Mutating a minibinder against a Morchella ricin B lectin domain

The target is a ricin B lectin domain-containing protein from Morchella.

Target sequence: MSIAPGIVKIISVKHGGSLMNFLNERPLLSPPGMNANNNWHLIPNSESSYYISSFNPNGPTSDGPVMTIEPNRGQGTITEIVLRQIMDSDTQSWTMRAGPEGSHQICSVAVPYLCMGVGGPLPQGAPGMPVSAMHAEGGRSEMWWRFEYQARG

Starting minibinder: LSEELIEKIEELEEDLEDKLKDLYHELMDLEEEIDEVYDKIKRNYKRGKDVDDLVEEFKELWKEYDDTFDEAWDYYVEFYEELQELLEEYEKSQ

Here is the predicted structure of the unmutated complex.
């Protein structure tokens, strides 16, 4: 099962907020109704995986850094998601596992048991809550996301 | 830009940080417990031992982690709503 490429908002099923690009450093979960820096470009990079690129429709280049994990920091149950320039690396590739009611888990190709979830340390001064690659045990509701496709942008 | 508005915003931020402080301490403790149970699961599995009780403990710890984060999220949403109300009141007074 594959997902259409395109420009999306990525919505937490449990919390209703969307992922935002915080200072080109990392994604954060923003409250419902906040509409800044929350567009992402799903760019296929294989038959079943994607880059998830920050997208700024008003910038000189629309695509920005991509969601990335750093697996050399140990293989624990939570690791940071950061934004980095594309490097043709499995650490920047994500698969989408179908869930209930059109939701998905967004899981790392490099570390397949880690999927995007709400959790991890809060950055100082952050305008949102942390999002990390977390162990995908049991399909917990914090691990379900919806893609809200934007008109051609 | 008024000094009164800035002071009220700082009060909201301090209140949020006070409410989140103990919850983040609890989350760090839970993360440590989760990692320890995960290590035990991996070791016992390699040795051919039963891991069912450990897997149940792992699931229970993740539920506790997620419930604790939900409480933190609720405080954050409350803070955001209060901030929006404060900014709206300031604009009406201009």

Every structure here is computed, and every statement about binding rests on a prediction rather than a measurement.

We begin with Y76T, in the binder's second helix. The tyrosine lies against target P31, P127, G128 and M129 and hydrogen-bonds to the backbone of P127 and G128. In the predictions, the mutation appears to compromise binding, so the starting design remains our template. Threonine only grazes P31 and M129, and although binder Y80 picks up the bond to P127, that probably cannot replace a whole ring's worth of packing.

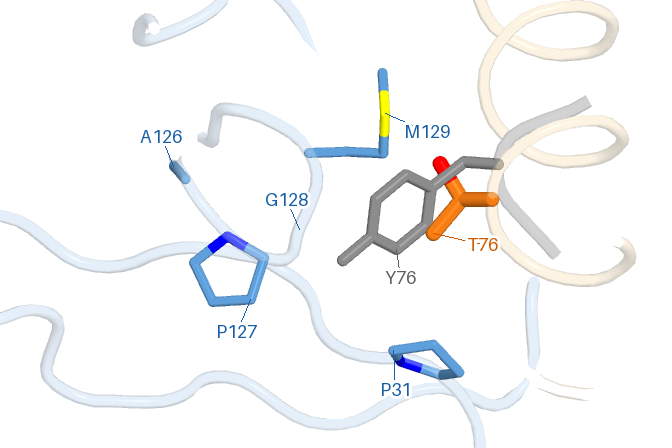
Y76T beside target P31 and A126 through M129, with the old side chain in gray, the new one in orange and the target's residues in blue. In every panel, a dashed line is a polar contact in that particular model; the text counts only contacts that most of the models share.

Consider L20H, in the first helix, where the leucine only brushes target L122. It tends to improve predicted binding, and this variant becomes the template. Histidine rests on both L122 and M129, and binder A72 now meets L122 too. The flat ring seems to help close the binder around this hydrophobic loop.

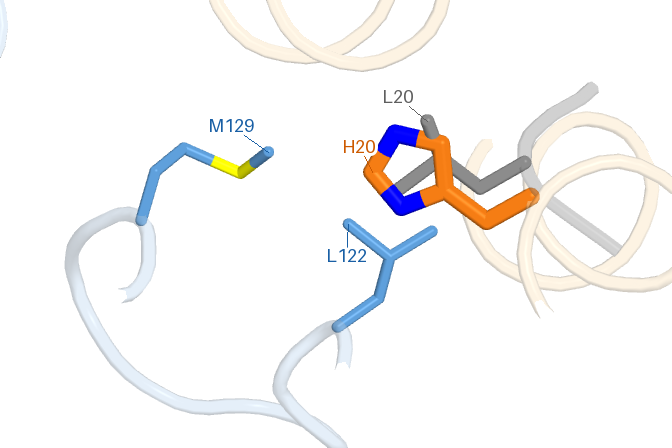
L20H with target L122 and M129.

Y80F removes the hydroxyl from a second-helix tyrosine that sits on target P31 and M34. If it is introduced, the predicted verdict is no real change, and we keep the template. Phenylalanine holds both contacts, suggesting that the ring is what this spot uses. Nearby, binder Y76 loses its backbone hydrogen bonds and gains contact with target A126.

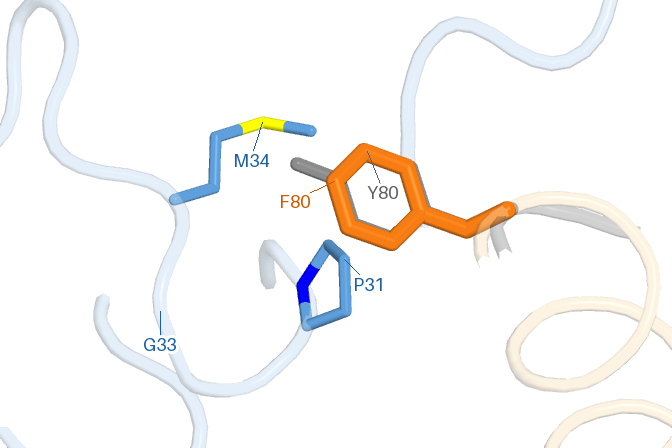
Y80F with target P31, G33 and M34.

A72E puts a long, charged side chain in the second helix, where alanine touches target L122. The flag on this one is a large predicted loss of affinity. Glutamate contacts M129 instead, while binder Y24 and F69 lose L122 and H20 loses M129. A bulkier polar group probably disrupts this snug hydrophobic cluster, so the alanine stays.

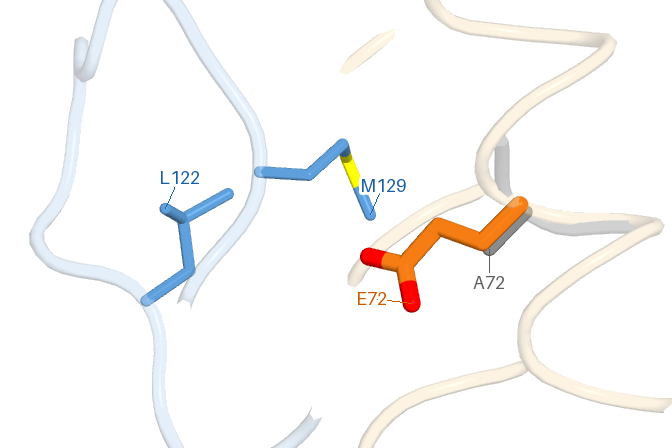
A72E with target L122 and M129.

D35E lengthens a first-helix aspartate that hydrogen-bonds to both the side chain and the backbone of target T77. What happens to predicted binding is that it stays put, as does the template. Glutamate preserves both bonds and also reaches G76, while binder W62 and Y65 slip off target I78. The extra length seems tolerable as long as T77 keeps its partner.

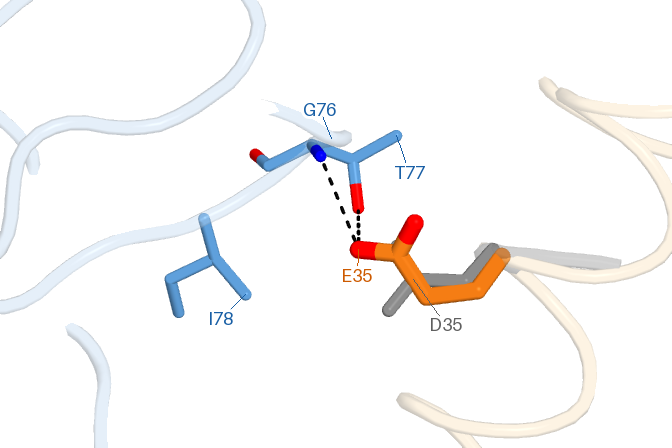
D35E with target G76, T77 and I78.

A72N replaces the alanine against target L122 with an uncharged amide. In the models it appears to compromise binding severely, and is dropped. Asparagine finds no lasting contact, and binder H20, Y24 and F69 lose the same contacts as with glutamate. Charge alone therefore cannot explain both results; size, polarity or both are the likelier trouble.

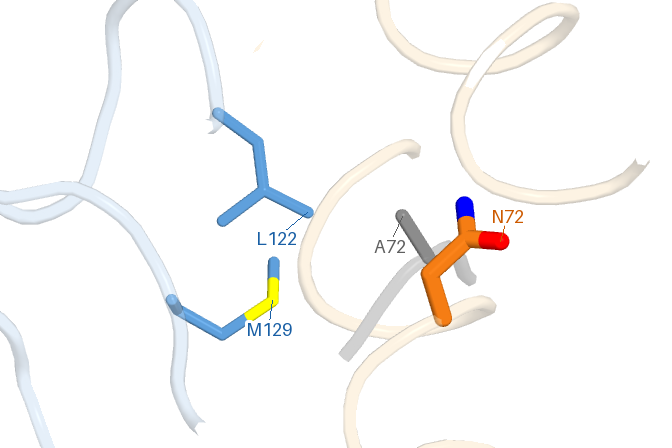
A72N with target L122 and M129.

Now consider D66H, in the second helix. The aspartate forms a salt bridge with target R140 but also sits against the like-charged E142. The mutation tends to leave predicted binding alone, so we keep the aspartate. Histidine contacts M134, G139 and E142 and hydrogen-bonds to the G138 backbone, while binder W62 trades target R140 for G138. New packing and relief from repulsion may offset the lost bridge.

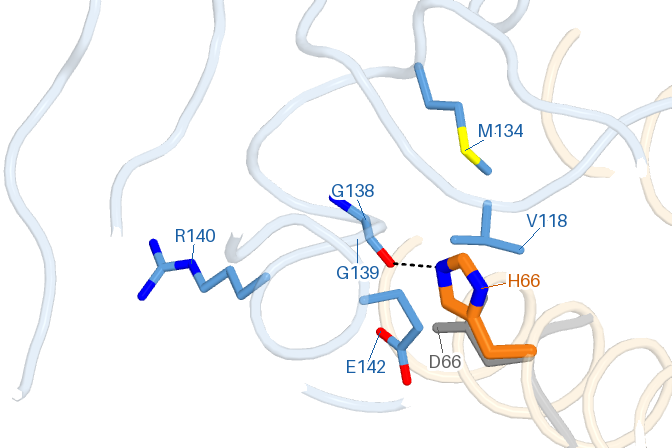
D66H with target V118, M134, G138, G139, R140 and E142.

L23F enlarges a first-helix leucine that makes only glancing contact with target L122. If it is introduced, the predicted verdict is severe impairment, and the template stands. The ring gets no better hold on L122. Instead, binder H20 leaves target M129 for P123 and the backbone of L122, and binder A72 loses L122. The added bulk seems to upset the cluster indirectly.

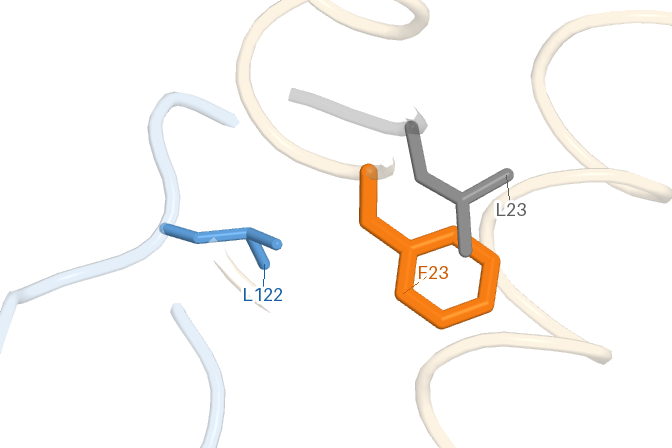
L23F with target L122.

D66F swaps the aspartate near target R140 and E142 for a purely hydrophobic ring. The flag here is a predicted no-op for affinity, and we do not adopt it. Phenylalanine lies on M134, G139 and E142, much as histidine does, but without the hydrogen bond. Apparently neither that bond nor the salt bridge is essential.

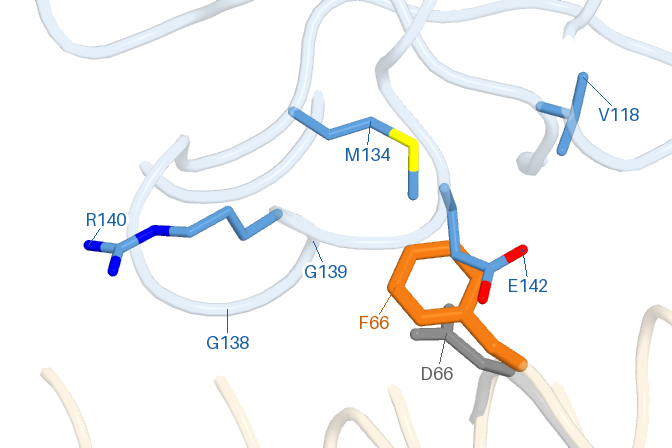
D66F with target V118, M134, G138, G139, R140 and E142.

W73Y shrinks a second-helix tryptophan that hydrogen-bonds to target H15 and covers H15, L29, P31 and M129. Predicted binding holds roughly level, and the template keeps its tryptophan. Tyrosine retains only the packing on H15 and M129, and binder Y76 loses its backbone bonds. Binder L16 and F79 gain contact with target A126, which may compensate.

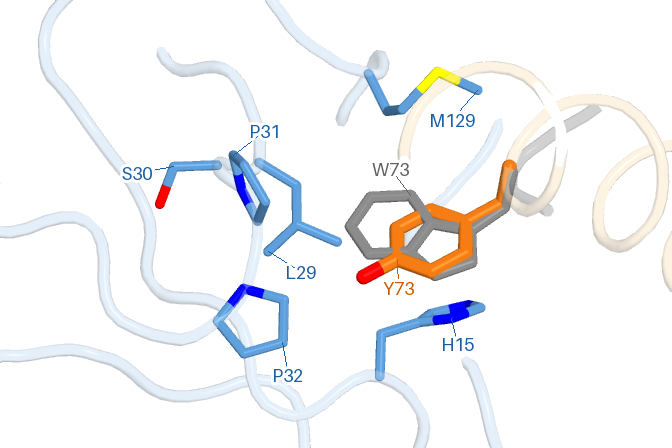
W73Y with target H15, L29 through P32, and M129.

D35N takes the charge off the aspartate that hydrogen-bonds to target T77. In the predictions it appears neutral, leaving the template as it is. Asparagine makes both of the same bonds. Taken with glutamate, this suggests that hydrogen bonding matters more here than charge or exact length.

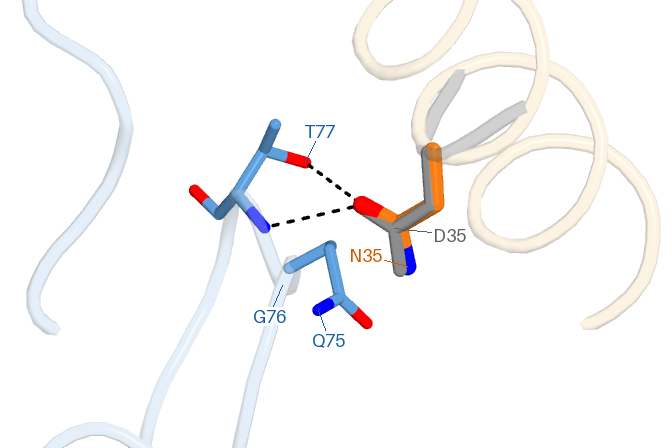
D35N with target Q75, G76 and T77.

Consider Y24I, which replaces a first-helix ring lying on target P121 and L122. It tends to leave modelled binding where it is, and is not carried forward. Isoleucine gives up P121 but still meets L122, so a medium-sized hydrophobic side chain seems sufficient.

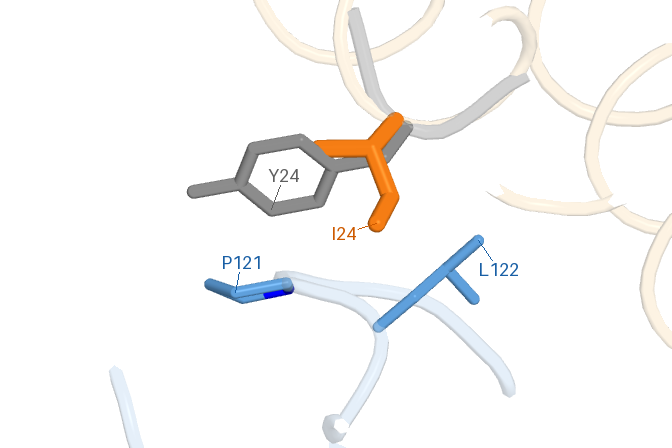
Y24I with target P121 and L122.

Y38L changes a first-helix tyrosine that touches target T77, Y113 and H135. If it is introduced, the predicted verdict is little change, and the tyrosine stays. Leucine keeps only T77, so the other two contacts may contribute little. Distant contacts also shift around target G125 through G128, which makes the result hard to assign to local packing alone.

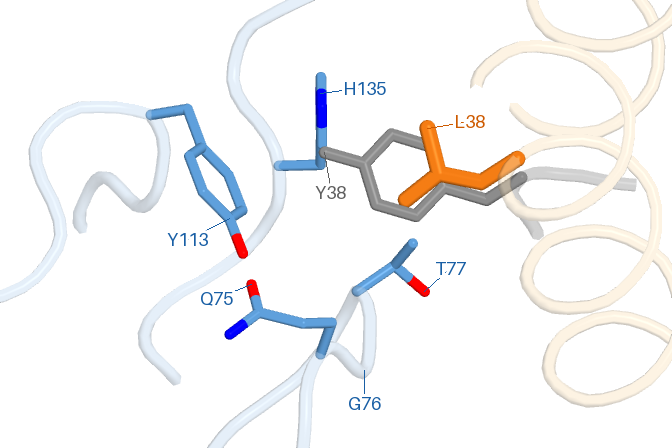
Y38L with target Q75, G76, T77, Y113 and H135.

Y76F removes just the hydroxyl from the tyrosine that lies on target P31 and P127 through M129 and bonds to the P127 and G128 backbone. The flag is no appreciable shift in predicted affinity, so the template is unchanged. Phenylalanine loses the hydrogen bonds but keeps all the packing. Set beside threonine, that points to the ring as the useful part.

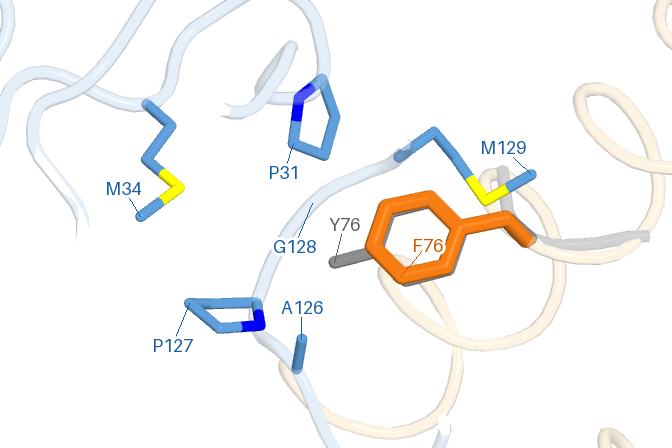
Y76F with target P31, M34 and A126 through M129.

Y76S puts a small hydroxyl side chain in place of that same ring between target P31 and the P127 loop. What happens to predicted binding is that it falls sharply, and we keep the tyrosine. Serine reaches only M129, while binder A72 loses target L122 and W62 loses H135. All three substitutions fit the idea that this position must fill space, something a hydroxyl alone cannot do.

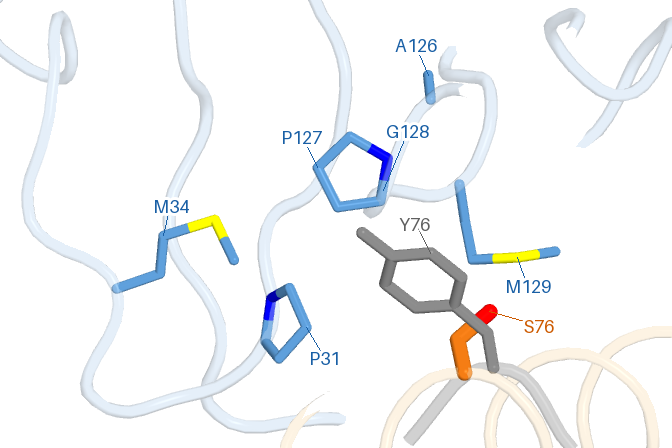
Y76S with target P31, M34 and A126 through M129.

I34L moves the branch point of a first-helix side chain resting on target T77. In the models it appears to boost binding, and it joins L20H in the template. Leucine still touches only T77. Elsewhere, binder M28 gains target P121, Y76 and F79 gain A126, and Y76 loses its bond to P127. The local contacts do not explain the gain, though leucine's greater preference for helices or a subtly better fit might.

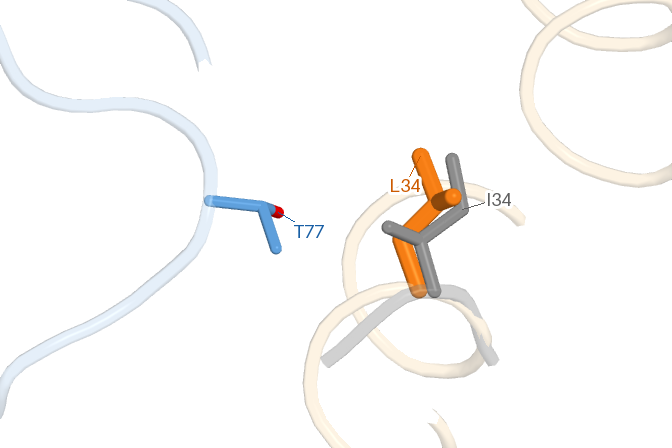
I34L with target T77.

Consider L34F, which replaces that new leucine on target T77 with an aromatic ring. It tends to worsen predicted binding greatly, so leucine is retained. Phenylalanine reaches I78 as well as T77 and binder Y76 regains its bond to P127, but M28 loses target P121. Despite the added contacts, the ring is probably too large for a site sensitive even to the difference between isoleucine and leucine.

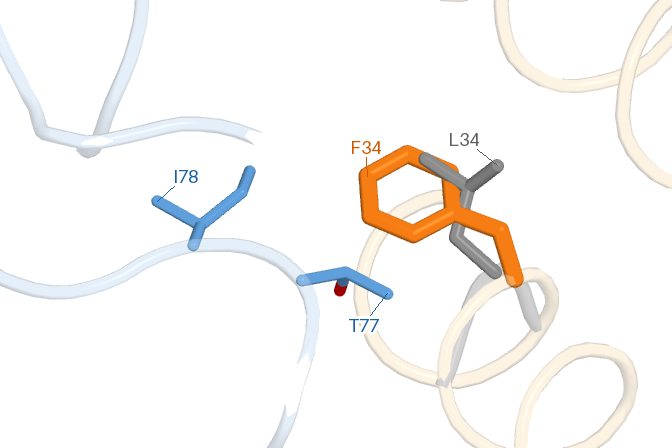
L34F with target T77 and I78.

The best design overall carries L20H and I34L. It is predicted to bind better than the starting minibinder, and its interface is modelled with confidence.

Final sequence: LSEELIEKIEELEEDLEDKHKDLYHELMDLEEELDEVYDKIKRNYKRGKDVDDLVEEFKELWKEYDDTFDEAWDYYVEFYEELQELLEEYEKSQ

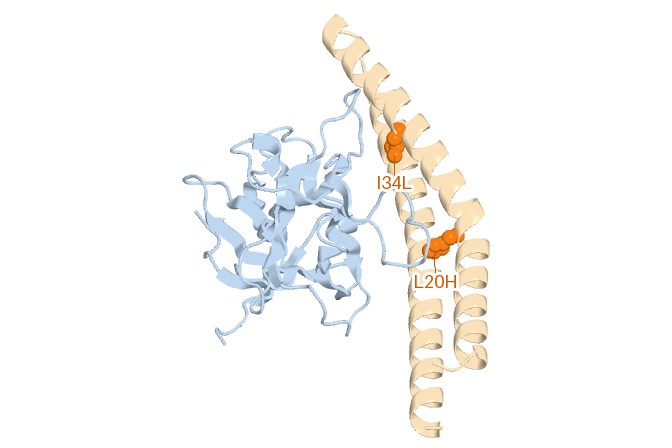
The whole final complex, with the target in pale blue, the binder in pale orange and the side chains that differ from the start as orange spheres.

The predictions favor a close, mostly hydrophobic fit around the target loop from P121 to M129. On the binder, that means histidine over leucine at 20, alanine at 72, leucine rather than phenylalanine at 23, and an aromatic ring at 76, whose hydroxyl is optional. Against target T77, they favor leucine at binder position 34, with aspartate, glutamate or asparagine all able to hydrogen-bond from 35. Binder F58, W62, Y65 and F69 line much of the remaining interface, and D70 pairs with target K14, but these are untested. Binder positions 24, 38, 66, 73 and 80 tolerate the substitutions tried. The things to avoid, on these predictions, are larger polar residues at 72, small ones at 76, and phenylalanine at 23 or 34.